Target, UPF0102 protein E2O90_08410 from Alphaproteobacteria (possibly a single domain of it): MTGRGTHGDRRRQARGRGRRAEALAALFLVCKGYRIVERSFRTRGGEIDIVALRGKTLAMVEVKYRARKADAAWSITPAQRRRIALCARGFIAAHPRFAGHYIRFDAVLMAPWRPPTHLRDAWRC

Starting antibody Fv, heavy-chain and light-chain variable domains: VH: EVQLQESGPSLVKPSQTLSLTCSVTGDSDTDDYWNWIRKFPGNKLEYMGYIRGEILFYYNPSLKSRISITRDTSKNQYYLQLNSVTTEDTATYYCARHNRPKKKDYWGQGTTLTVSS VL: DVLMTQTPLSLPVSLGDQASISCRSSQSLVSLFGQNQLEWYLQKPGQSPKLLIYKVSNRQSGVPDRFSGSGSGTDFTLKISRVEAEDLGVYYCFQGYGYPWTFGAGTKLELK

Folding the sequences together gives this model.
Amino acid sequence: MTGRGTHGDRRRQARGRGRRAEALAALFLVCKGYRIVERSFRTRGGEIDIVALRGKTLAMVEVKYRARKADAAWSITPAQRRRIALCARGFIAAHPRFAGHYIRFDAVLMAPWRPPTHLRDAWRC
Amino acid sequence: EVQLQESGPSLVKPSQTLSLTCSVTGDSDTDDYWNWIRKFPGNKLEYMGYIRGEILFYYNPSLKSRISITRDTSKNQYYLQLNSVTTEDTATYYCARHNRPKKKDYWGQGTTLTVSS
Amino acid sequence: DVLMTQTPLSLPVSLGDQASISCRSSQSLVSLFGQNQLEWYLQKPGQSPKLLIYKVSNRQSGVPDRFSGSGSGTDFTLKISRVEAEDLGVYYCFQGYGYPWTFGAGTKLELK
């Protein structure tokens, strides 16, 4: 097993931490008055970590987790932004009751050494 | 009242690194977009990039790996670093704060940089 | 890259005239959610640029109603119904949809 087992173990550990970070981000948003409409919504074009609603705003939330200060800084590439936007379009098509809502793309930054940070309107599509 | 002021050298030699500081006075919110824009001779504007929340960046691809935008939260300052400058980098440089939720738009006065031997 | 073409580049006027400035993009600026990502800026002599209009037609706070923006897709217009001396300067359109974000070349509004 030339390295595959070790690589697979790191992926499983990363997914477990990602699931915990996403759940904590969802709780954080609820404490800010958001209602969680969907988590881990997927289409062929991408995935949205959290779909959250407050008033007439439907926030498409990307959760970023940084386990250590030494890890690379957070970024959301233009390609990721486009994939998230296409996935959001699929979400609206599947849930026409939100057709009149304002769509906003947010980020929630999670790290163990700091409180969660909510970047509203983090990019435009 | 929020005020922005650019500072740095007015003259830099080709191949050197330009370093500019944007000093912010008044209330500062980490939720804002902190932008750098430059105006070339002949009045053309170029959007250089932004930082938001210290960790969300945008850099104009035309500047490739030459550009870096950083913040020192303890000093309420934002920095522009532009490596390997040429005479084509001669411009007036602006820092600007853009608060999208409150629809507010603040600009510094601008600082003129000449790149010349 | 999204090319932003402004016409005219120079617009001489008399005070009280109506002025019209055109901006054309090389690609549609309609976002995936139907909003055009087009802005207008004014730089008055000796001042920094200031935002006038966002999302095609929405006036920034403090901008007089003699300024109006219109258009969609690739063709956009800024109109000034009665030019005043304080309106003189260089007008820029800006797109914040396609990377890299780009400005038009500017239109200088000046007295005849």
């Amino acid at each position: 097993m030339t390295g595959r087992g070790t690589h697979g173990d790191r992926r499983r550990q990363a997914r477990g931490r990602g699931r915990r970070a996403e759940a904590l981000a969802a709780l954080f948003l609820v404490c800010k008055g958001y209602r969680i409409v969907e988590r881990s919504f997927r289409t062929r074009g991408g995935e949205i970590d959290i779909v959250a609603l407050r008033g007439k705003t439907l926030a498409m939330v990307e959760v970023k987790y940084r386990a250590r200060k030494a890890d690379a800084a957070w970024s959301i590439t233009p390609a990721q932004r486009r994939r998230i936007a296409l996935c959001a379009r699929g979400f609206i098509a599947a849930h026409p009751r939100f057709a009149g809502h304002y769509i906003r793309f947010d980020a929630v930054l999670m790290a163990p050494w700091r409180p969660p940070t909510h970047l509203r309107d983090a990019w435009r599509c | 009242e929020v005020q922005l002021q650019e500072s740095g050298p007015s003259l830099v030699k080709p191949s050197q690194t330009l370093s500019l500081t944007c000093s912010v006075t008044g209330d500062s919110d980490t939720d804002d977009y902190w932008n750098w824009i430059r105006k070339f001779p002949g009045n053309k504007l170029e959007y250089m990039g932004y930082i938001r929340g210290e960790i969300l960046f945008y850099y104009n691809p035309s500047l490739k790996s030459r550009i870096s935008i950083t913040r020192d939260t303890s000093k309420n300052q934002y920095y522009l670093q532009l490596n390997s400058v040429t005479t084509e980098d001669t411009a007036t440089y602006y820092c600007a704060r853009h608060n999208r939720p409150k629809k507010k738009d603040y600009w510094g006065q601008g600082t003129t940089l000449t790149v010349s031997s | 890259d999204v090319l932003m073409t402004q016409t005219p580049l120079s617009l001489p006027v008399s005070l009280g005239d109506q002025a019209s400035i055109s901006c054309r993009s090389s690609q549609s600026l309609v976002s995936l959610f139907g909003q055009n990502q087009l802005e207008w800026y004014l730089q008055k002599p000796g001042q920094s640029p200031k935002l006038l209009i966002y999302k095609v037609s929405n006036r920034q706070s403090g901008v007089p109603d003699r300024f109006s923006g219109s258009g969609s897709g690739t063709d956009f217009t800024l109109k000034i119904s009665r030019v005043e001396a304080e309106d003189l300067g260089v007008y820029y359109c800006f797109q914040g949809y396609g990377y890299p974000w780009t400005f038009g070349a500017g239109t200088k509004l000046e007295l005849k």

The site on the target includes strand residues Thr57, Tyr102 to Phe105 and Leu119, helical residues Lys69, Ala85, Ala88, Arg89 and Ile92, and loop residues Arg120 to Ala122, Arg124 and Cys125. Antibody residues are numbered sequentially along each chain and are labelled heavy-chain or light-chain to distinguish them from the target's. All structures and effects described here come from a structure prediction model and may not reflect real binding. Each trial is compared with the parent, the best design up to that point. The first parent is the starting Fv, which the model cannot place reliably on the target.

Trial 1 concerns light-chain L32D+Y99K, and predicted binding worsens. The pair puts an acid in place of a leucine in CDR-L1 and a base in place of a tyrosine in CDR-L3. Neither design has a dependable orientation on the target, so contacts cannot explain the decline, and the mutations are discarded.

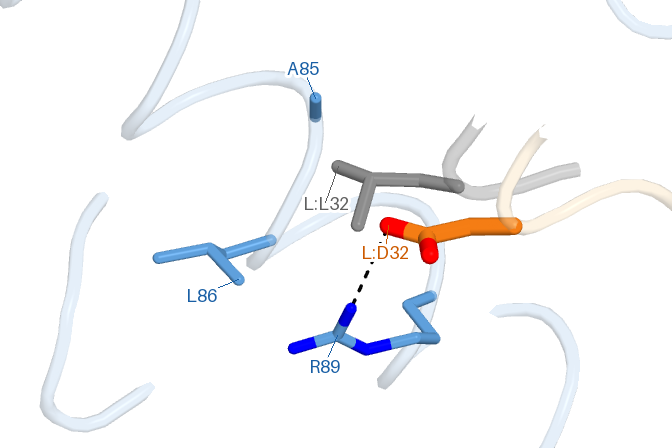
Light-chain L32D with target Ala85, Leu86 and Arg89; in the close-ups, the old side chain is gray, the new one orange and target residues blue. Dashes in these pictures mark polar contacts in a single prediction; the text follows the consensus of the predictions, so the two can differ.

In trial 2, the Fv bearing light-chain F33Y+Y99Q is predicted to engage the target less tightly than the parent does. The CDR-L1 ring gains a hydroxyl, while the CDR-L3 ring gives way to a smaller amide. Placement remains uncertain, and the effects of the two mutations cannot be separated.

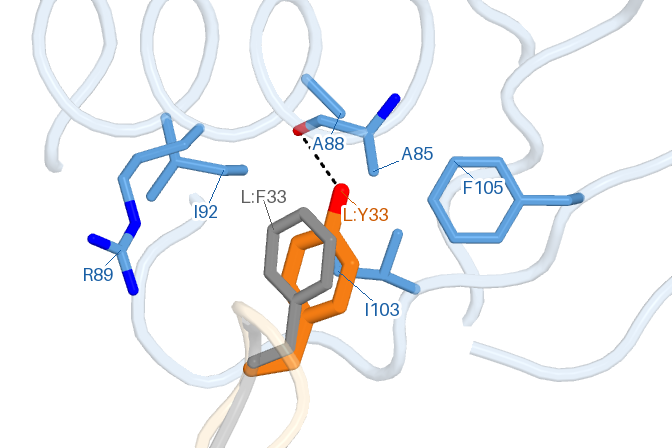
Light-chain F33Y with target Ala85, Ala88, Arg89, Ile92, Ile103 and Phe105.

Following heavy-chain D31L + light-chain F33Y in trial 3, the Fv is expected to bind more weakly. Here the added hydroxyl accompanies the loss of a negative charge from CDR-H1. Removing an acid could be unhelpful against so arginine-rich a target, but there is no trustworthy complex to support that inference.

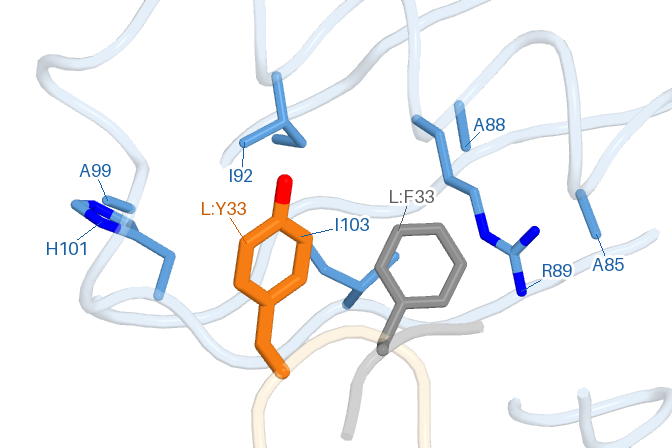
Light-chain F33Y with target Ala85, Ala88, Arg89, Ile92, Ala99, His101 and Ile103.

In trial 4, light-chain F33H, when placed in the parent, shifts predicted binding unfavorably. Histidine is smaller and more polar than phenylalanine. Because the mutation stands alone, it suggests a preference for the nonpolar ring, although the model still offers no reliable contacts.

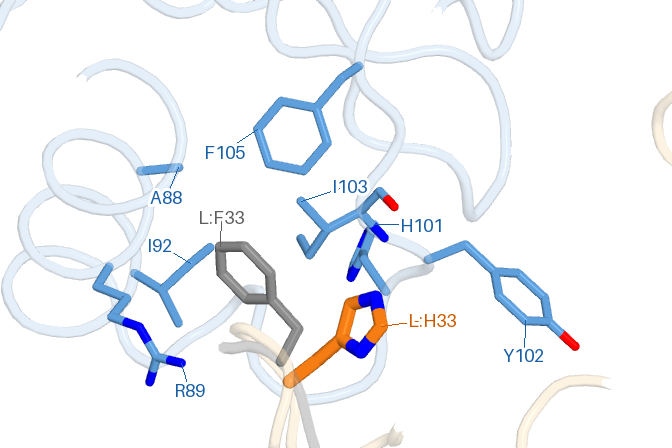
Light-chain F33H with target Ala88, Arg89, Ile92, His101, Tyr102, Ile103 and Phe105.

Adding heavy-chain I55L + light-chain Y99F in trial 5 should make binding weaker, according to the model. Both mutations are conservative, moving a branch point in CDR-H2 and removing a hydroxyl from CDR-L3. The binding mode is again unresolved and the cause unknown. The starting Fv remains the parent.

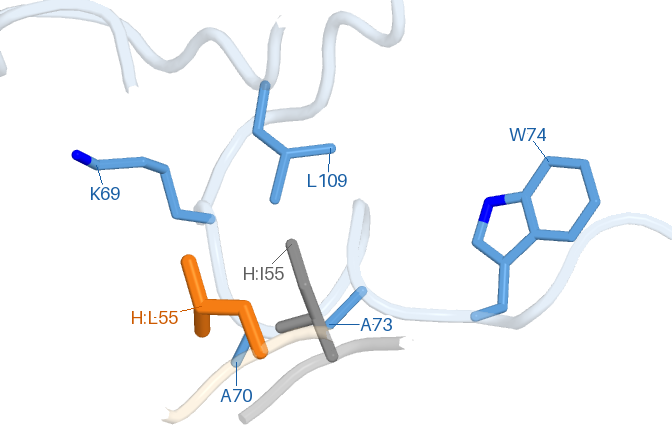
Heavy-chain I55L with target Lys69, Ala70, Ala73, Trp74 and Leu109.

In trial 6, the heavy-chain R52L variant's predicted affinity probably rises above the parent's. The Fv now adopts a defined position, with heavy-chain Leu52 of CDR-H2 resting against target Leu119 and Ala122. A plausible reading is that this nonpolar patch suits a compact hydrophobic side chain better than a long, charged one, particularly on a target that carries many arginines of its own. R52L is carried forward.

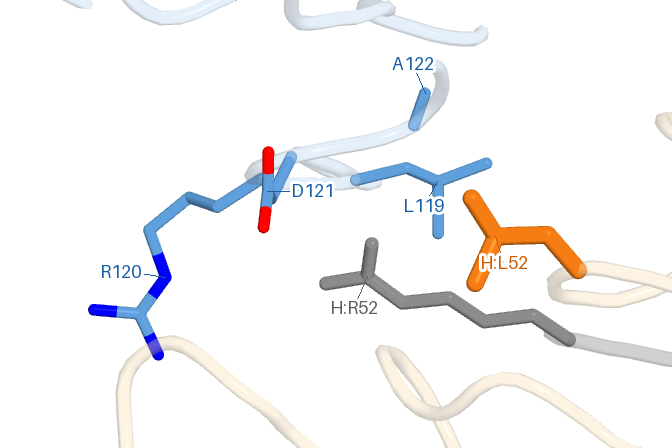
Heavy-chain R52L with target Leu119, Arg120, Asp121 and Ala122.

Trial 7 concerns heavy-chain R100Y, and predicted binding worsens sharply. In the parent, heavy-chain Arg100 of CDR-H3 lies against target Arg124, bringing like charges together. Tyrosine might be expected to relieve that repulsion, yet the model can no longer settle on a placement for the Fv. The parent's contacts do not account for so large a loss, and this variant is set aside.

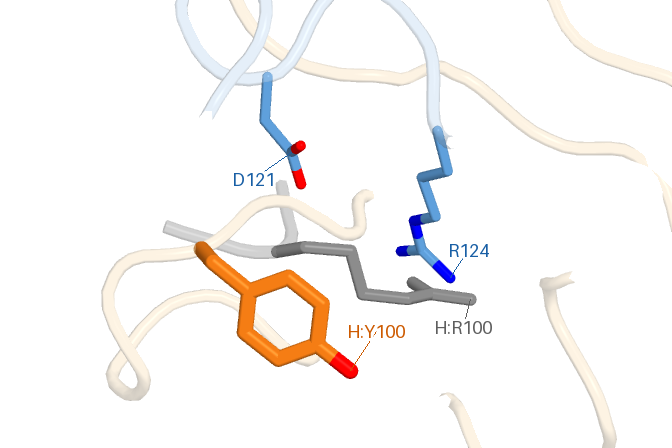
Heavy-chain R100Y with target Asp121 and Arg124.

In trial 8, the Fv bearing light-chain F33Y is predicted to engage the target less tightly than the parent does. Light-chain Phe33 nestles among target Ala88, Arg89, Ile103 and Phe105, where helix and strand meet. Tyrosine keeps Ala88 and Phe105 and hydrogen-bonds to the backbone of Ala85 and Arg89, but gives up Ile103 and the packing against Arg89. Elsewhere, heavy-chain Tyr50 loses its hydrogen bond to the target Ala122 backbone, and heavy-chain Glu54 its salt bridge with target Arg66.

Satisfying the hydroxyl may displace the ring in this largely nonpolar pocket and disturb the wider fit. That interpretation agrees with the earlier tyrosine and histidine variants, and light-chain Phe33 is retained.

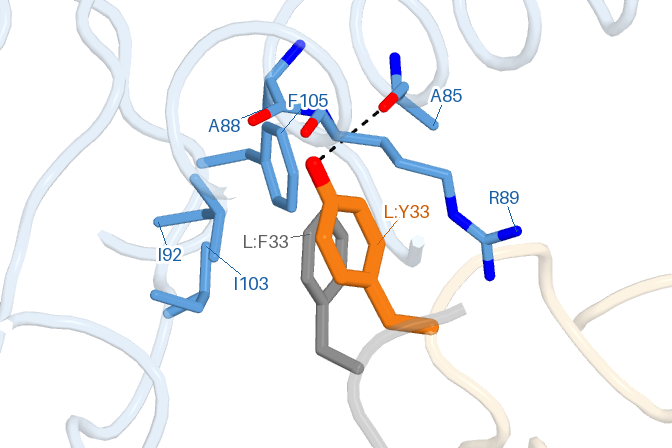
Light-chain F33Y with target Ala85, Ala88, Arg89, Ile92, Ile103 and Phe105.

Following light-chain Q37Y in trial 9, the Fv is expected to bind more strongly. The glutamine in CDR-L1 only grazes target Arg124, whereas tyrosine lies against it, probably because a broad ring offers more surface to the long arginine side chain. Light-chain Leu32 also gains contact with target Arg89 and Cys125, including a hydrogen bond between its backbone and that of Cys125. The heavy chain pays a price, as its Tyr33 and Tyr50 lose interactions with target Ala122 and its Pro101 leaves target Asp121. Q37Y joins R52L in the parent.

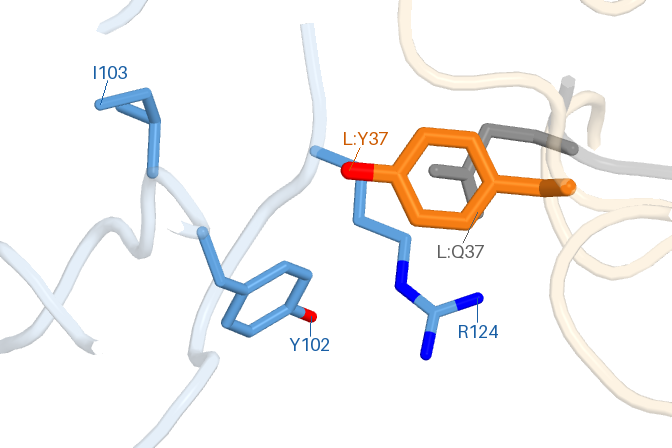
Light-chain Q37Y with target Tyr102, Ile103 and Arg124.

In trial 10, heavy-chain G53M + light-chain Y37E, when placed in the parent, shifts predicted binding unfavorably. Heavy-chain Gly53 in CDR-H2 scarcely reaches target Leu119, while methionine contacts both Leu109 and Leu119. Light-chain Glu37 replaces the ring's contact with target Arg124 by a salt bridge. Nearby, heavy-chain Ile55 gains target Ile76, heavy-chain Leu56 moves from target Leu119 to Ala122, and light-chain Leu32 loses target Arg89.

Each new interaction looks reasonable, yet the pair is not kept. Methionine may crowd its loop, or the salt bridge may be worth less than the aromatic contact, and this trial cannot distinguish the two.

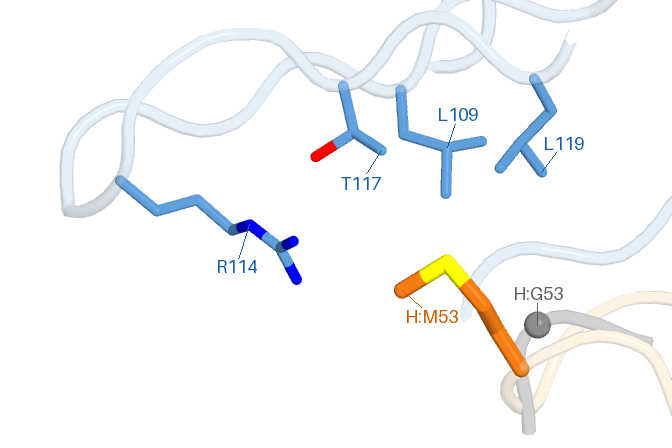
Heavy-chain G53M with target Leu109, Arg114, Thr117 and Leu119, the old binder being superimposed on the new pose.

Adding heavy-chain Y33P in trial 11 should make binding weaker, according to the model. Heavy-chain Tyr33 in CDR-H1 hydrogen-bonds to the backbone of target Asp121. Proline has no hydrogen-bond donor and makes only a glancing contact with target Arg120, while light-chain Leu32 again parts from target Arg89. The lost bond is a likely cause, although proline could also distort the loop. The parent is unchanged.

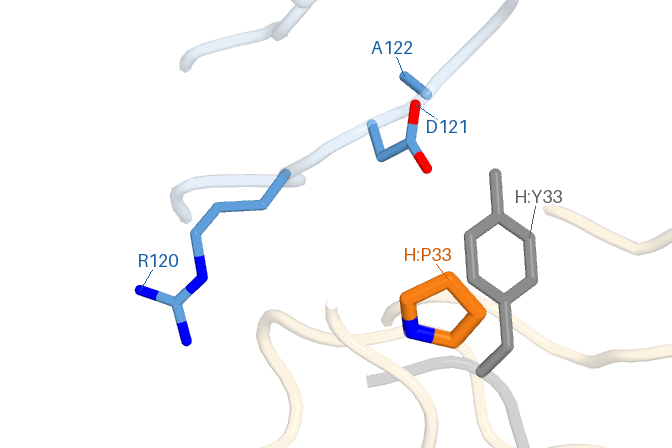
Heavy-chain Y33P with target Arg120, Asp121 and Ala122.

In trial 12, the light-chain K55L+Y97N variant's predicted affinity probably rises above the parent's. In CDR-L2, leucine keeps the lysine's contact with target Tyr102 while removing a positive charge. In CDR-L3, light-chain Tyr97 touches target Cys125 and hydrogen-bonds to its backbone, whereas asparagine makes no lasting contact. Light-chain Tyr37 now also lies against target Tyr102 and hydrogen-bonds to it, and heavy-chain Ile55 takes over target Leu119 from heavy-chain Leu56.

A closer fit around Tyr102 may outweigh the loss at Cys125. Neither mutation can be credited alone, and both are carried forward.

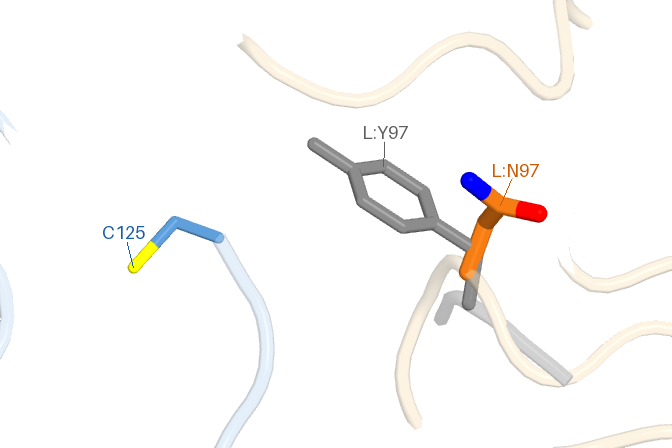
Light-chain Y97N with target Cys125.

Trial 13 concerns light-chain N97L+Y99D, and predicted binding holds at about the parent's level. Leucine reaches target Arg124 from a position that had no persistent partner, while light-chain position 99 stays clear of the target as either tyrosine or aspartate. Heavy-chain Ile55 trades target Trp74 and Leu119 for Lys69 and Ala70, heavy-chain Leu56 regains Leu119, and heavy-chain Tyr33 loses a hydrogen bond to the target Ala122 backbone. Gains and losses appear to cancel, and the parent stays.

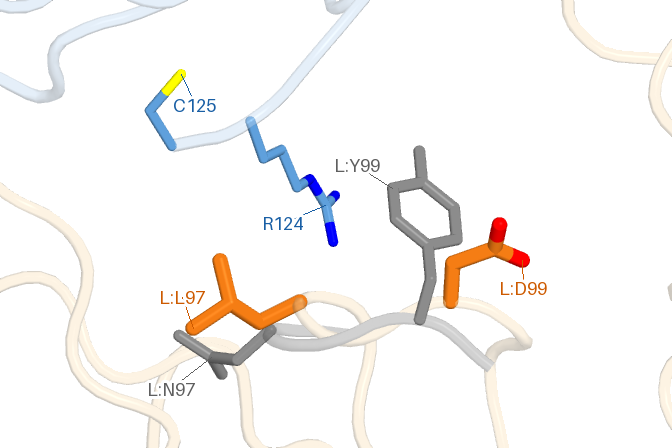
Light-chain N97L+Y99D with target Arg124 and Cys125.

In trial 14, the Fv bearing heavy-chain Y33K+R100Y is predicted to engage the target more tightly than the parent does. Heavy-chain Lys33 preserves the tyrosine's hydrogen bond to the target Asp121 backbone and adds a salt bridge to that residue, though it loses the bond to Ala122 and approaches the like charge of Arg124. Heavy-chain Arg100 by now only brushes target Asp121 and Arg124. Tyrosine in its place lies against target Tyr102 and Arg124, and its backbone hydrogen-bonds to Arg104.

Heavy-chain Pro101 gains target Thr57, and heavy-chain Lys103 moves away from the like charge of target Arg120. Light-chain Leu32 and Phe33 lose target Cys125 and Ile92, respectively. The contrast with trial 7 suggests that the effect of R100Y depends on its surroundings. Lys33 may supply a positive charge near Asp121 in place of Arg100, but the light chain has also changed since then, so the cause is not isolated. Both mutations are kept.

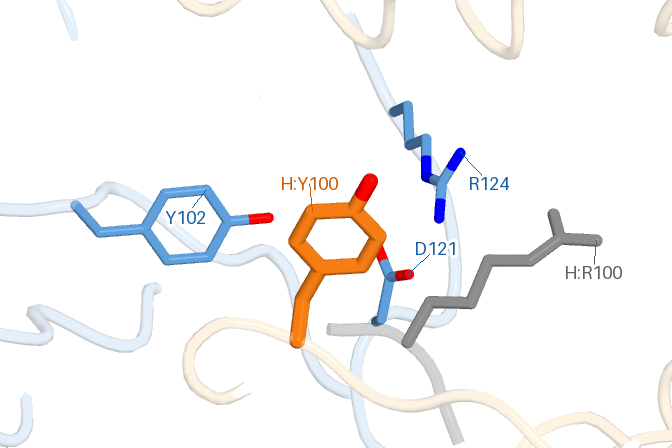
Heavy-chain R100Y with target Tyr102, Asp121 and Arg124.

The best design overall combines heavy-chain Y33K+R52L+R100Y with light-chain Q37Y+K55L+Y97N. It is predicted to bind far better than the starting Fv, with moderate confidence in the modelled interface.

Final sequence: VH: EVQLQESGPSLVKPSQTLSLTCSVTGDSDTDDKWNWIRKFPGNKLEYMGYILGEILFYYNPSLKSRISITRDTSKNQYYLQLNSVTTEDTATYYCARHNYPKKKDYWGQGTTLTVSS VL: DVLMTQTPLSLPVSLGDQASISCRSSQSLVSLFGQNYLEWYLQKPGQSPKLLIYLVSNRQSGVPDRFSGSGSGTDFTLKISRVEAEDLGVYYCFQGNGYPWTFGAGTKLELK

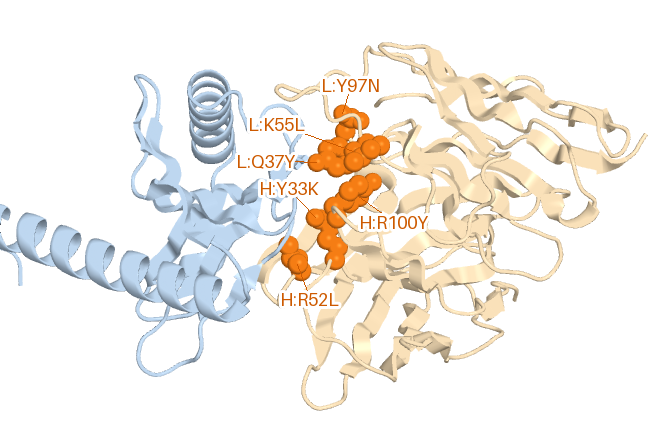
The whole final complex, with the target pale blue, the binder pale orange and side chains that differ from the start shown as orange spheres.

The predictions favor a binder that brings nonpolar and aromatic side chains to this basic target. Single mutations give the clearest support to leucine at heavy-chain 52 against target Leu119 and Ala122, phenylalanine at light-chain 33 among target Ala88, Arg89, Ile103 and Phe105, and tyrosine at light-chain 37 against target Arg124. Heavy-chain Tyr100 and light-chain Leu55, each supported only as part of a pair, join light-chain Tyr37 around target Tyr102.

At heavy-chain 33, the predictions favor a side chain that can donate a hydrogen bond to target Asp121, with lysine preferred in combination with Tyr100. Unmutated residues complete the modelled interface: heavy-chain Asp32 forms a salt bridge with target Arg120, heavy-chain Leu56 shares the Leu119 patch, light-chain Gln35 bonds to the target Ile103 backbone, and light-chain Gly96 and Trp101 meet target Arg124.

The predictions disfavor arginine at heavy-chain 52, proline at heavy-chain 33 and polar rings at light-chain 33. They also caution against introducing heavy-chain R100Y without its accompanying mutations, or assuming that an extra hydrogen bond or salt bridge will make up for lost packing.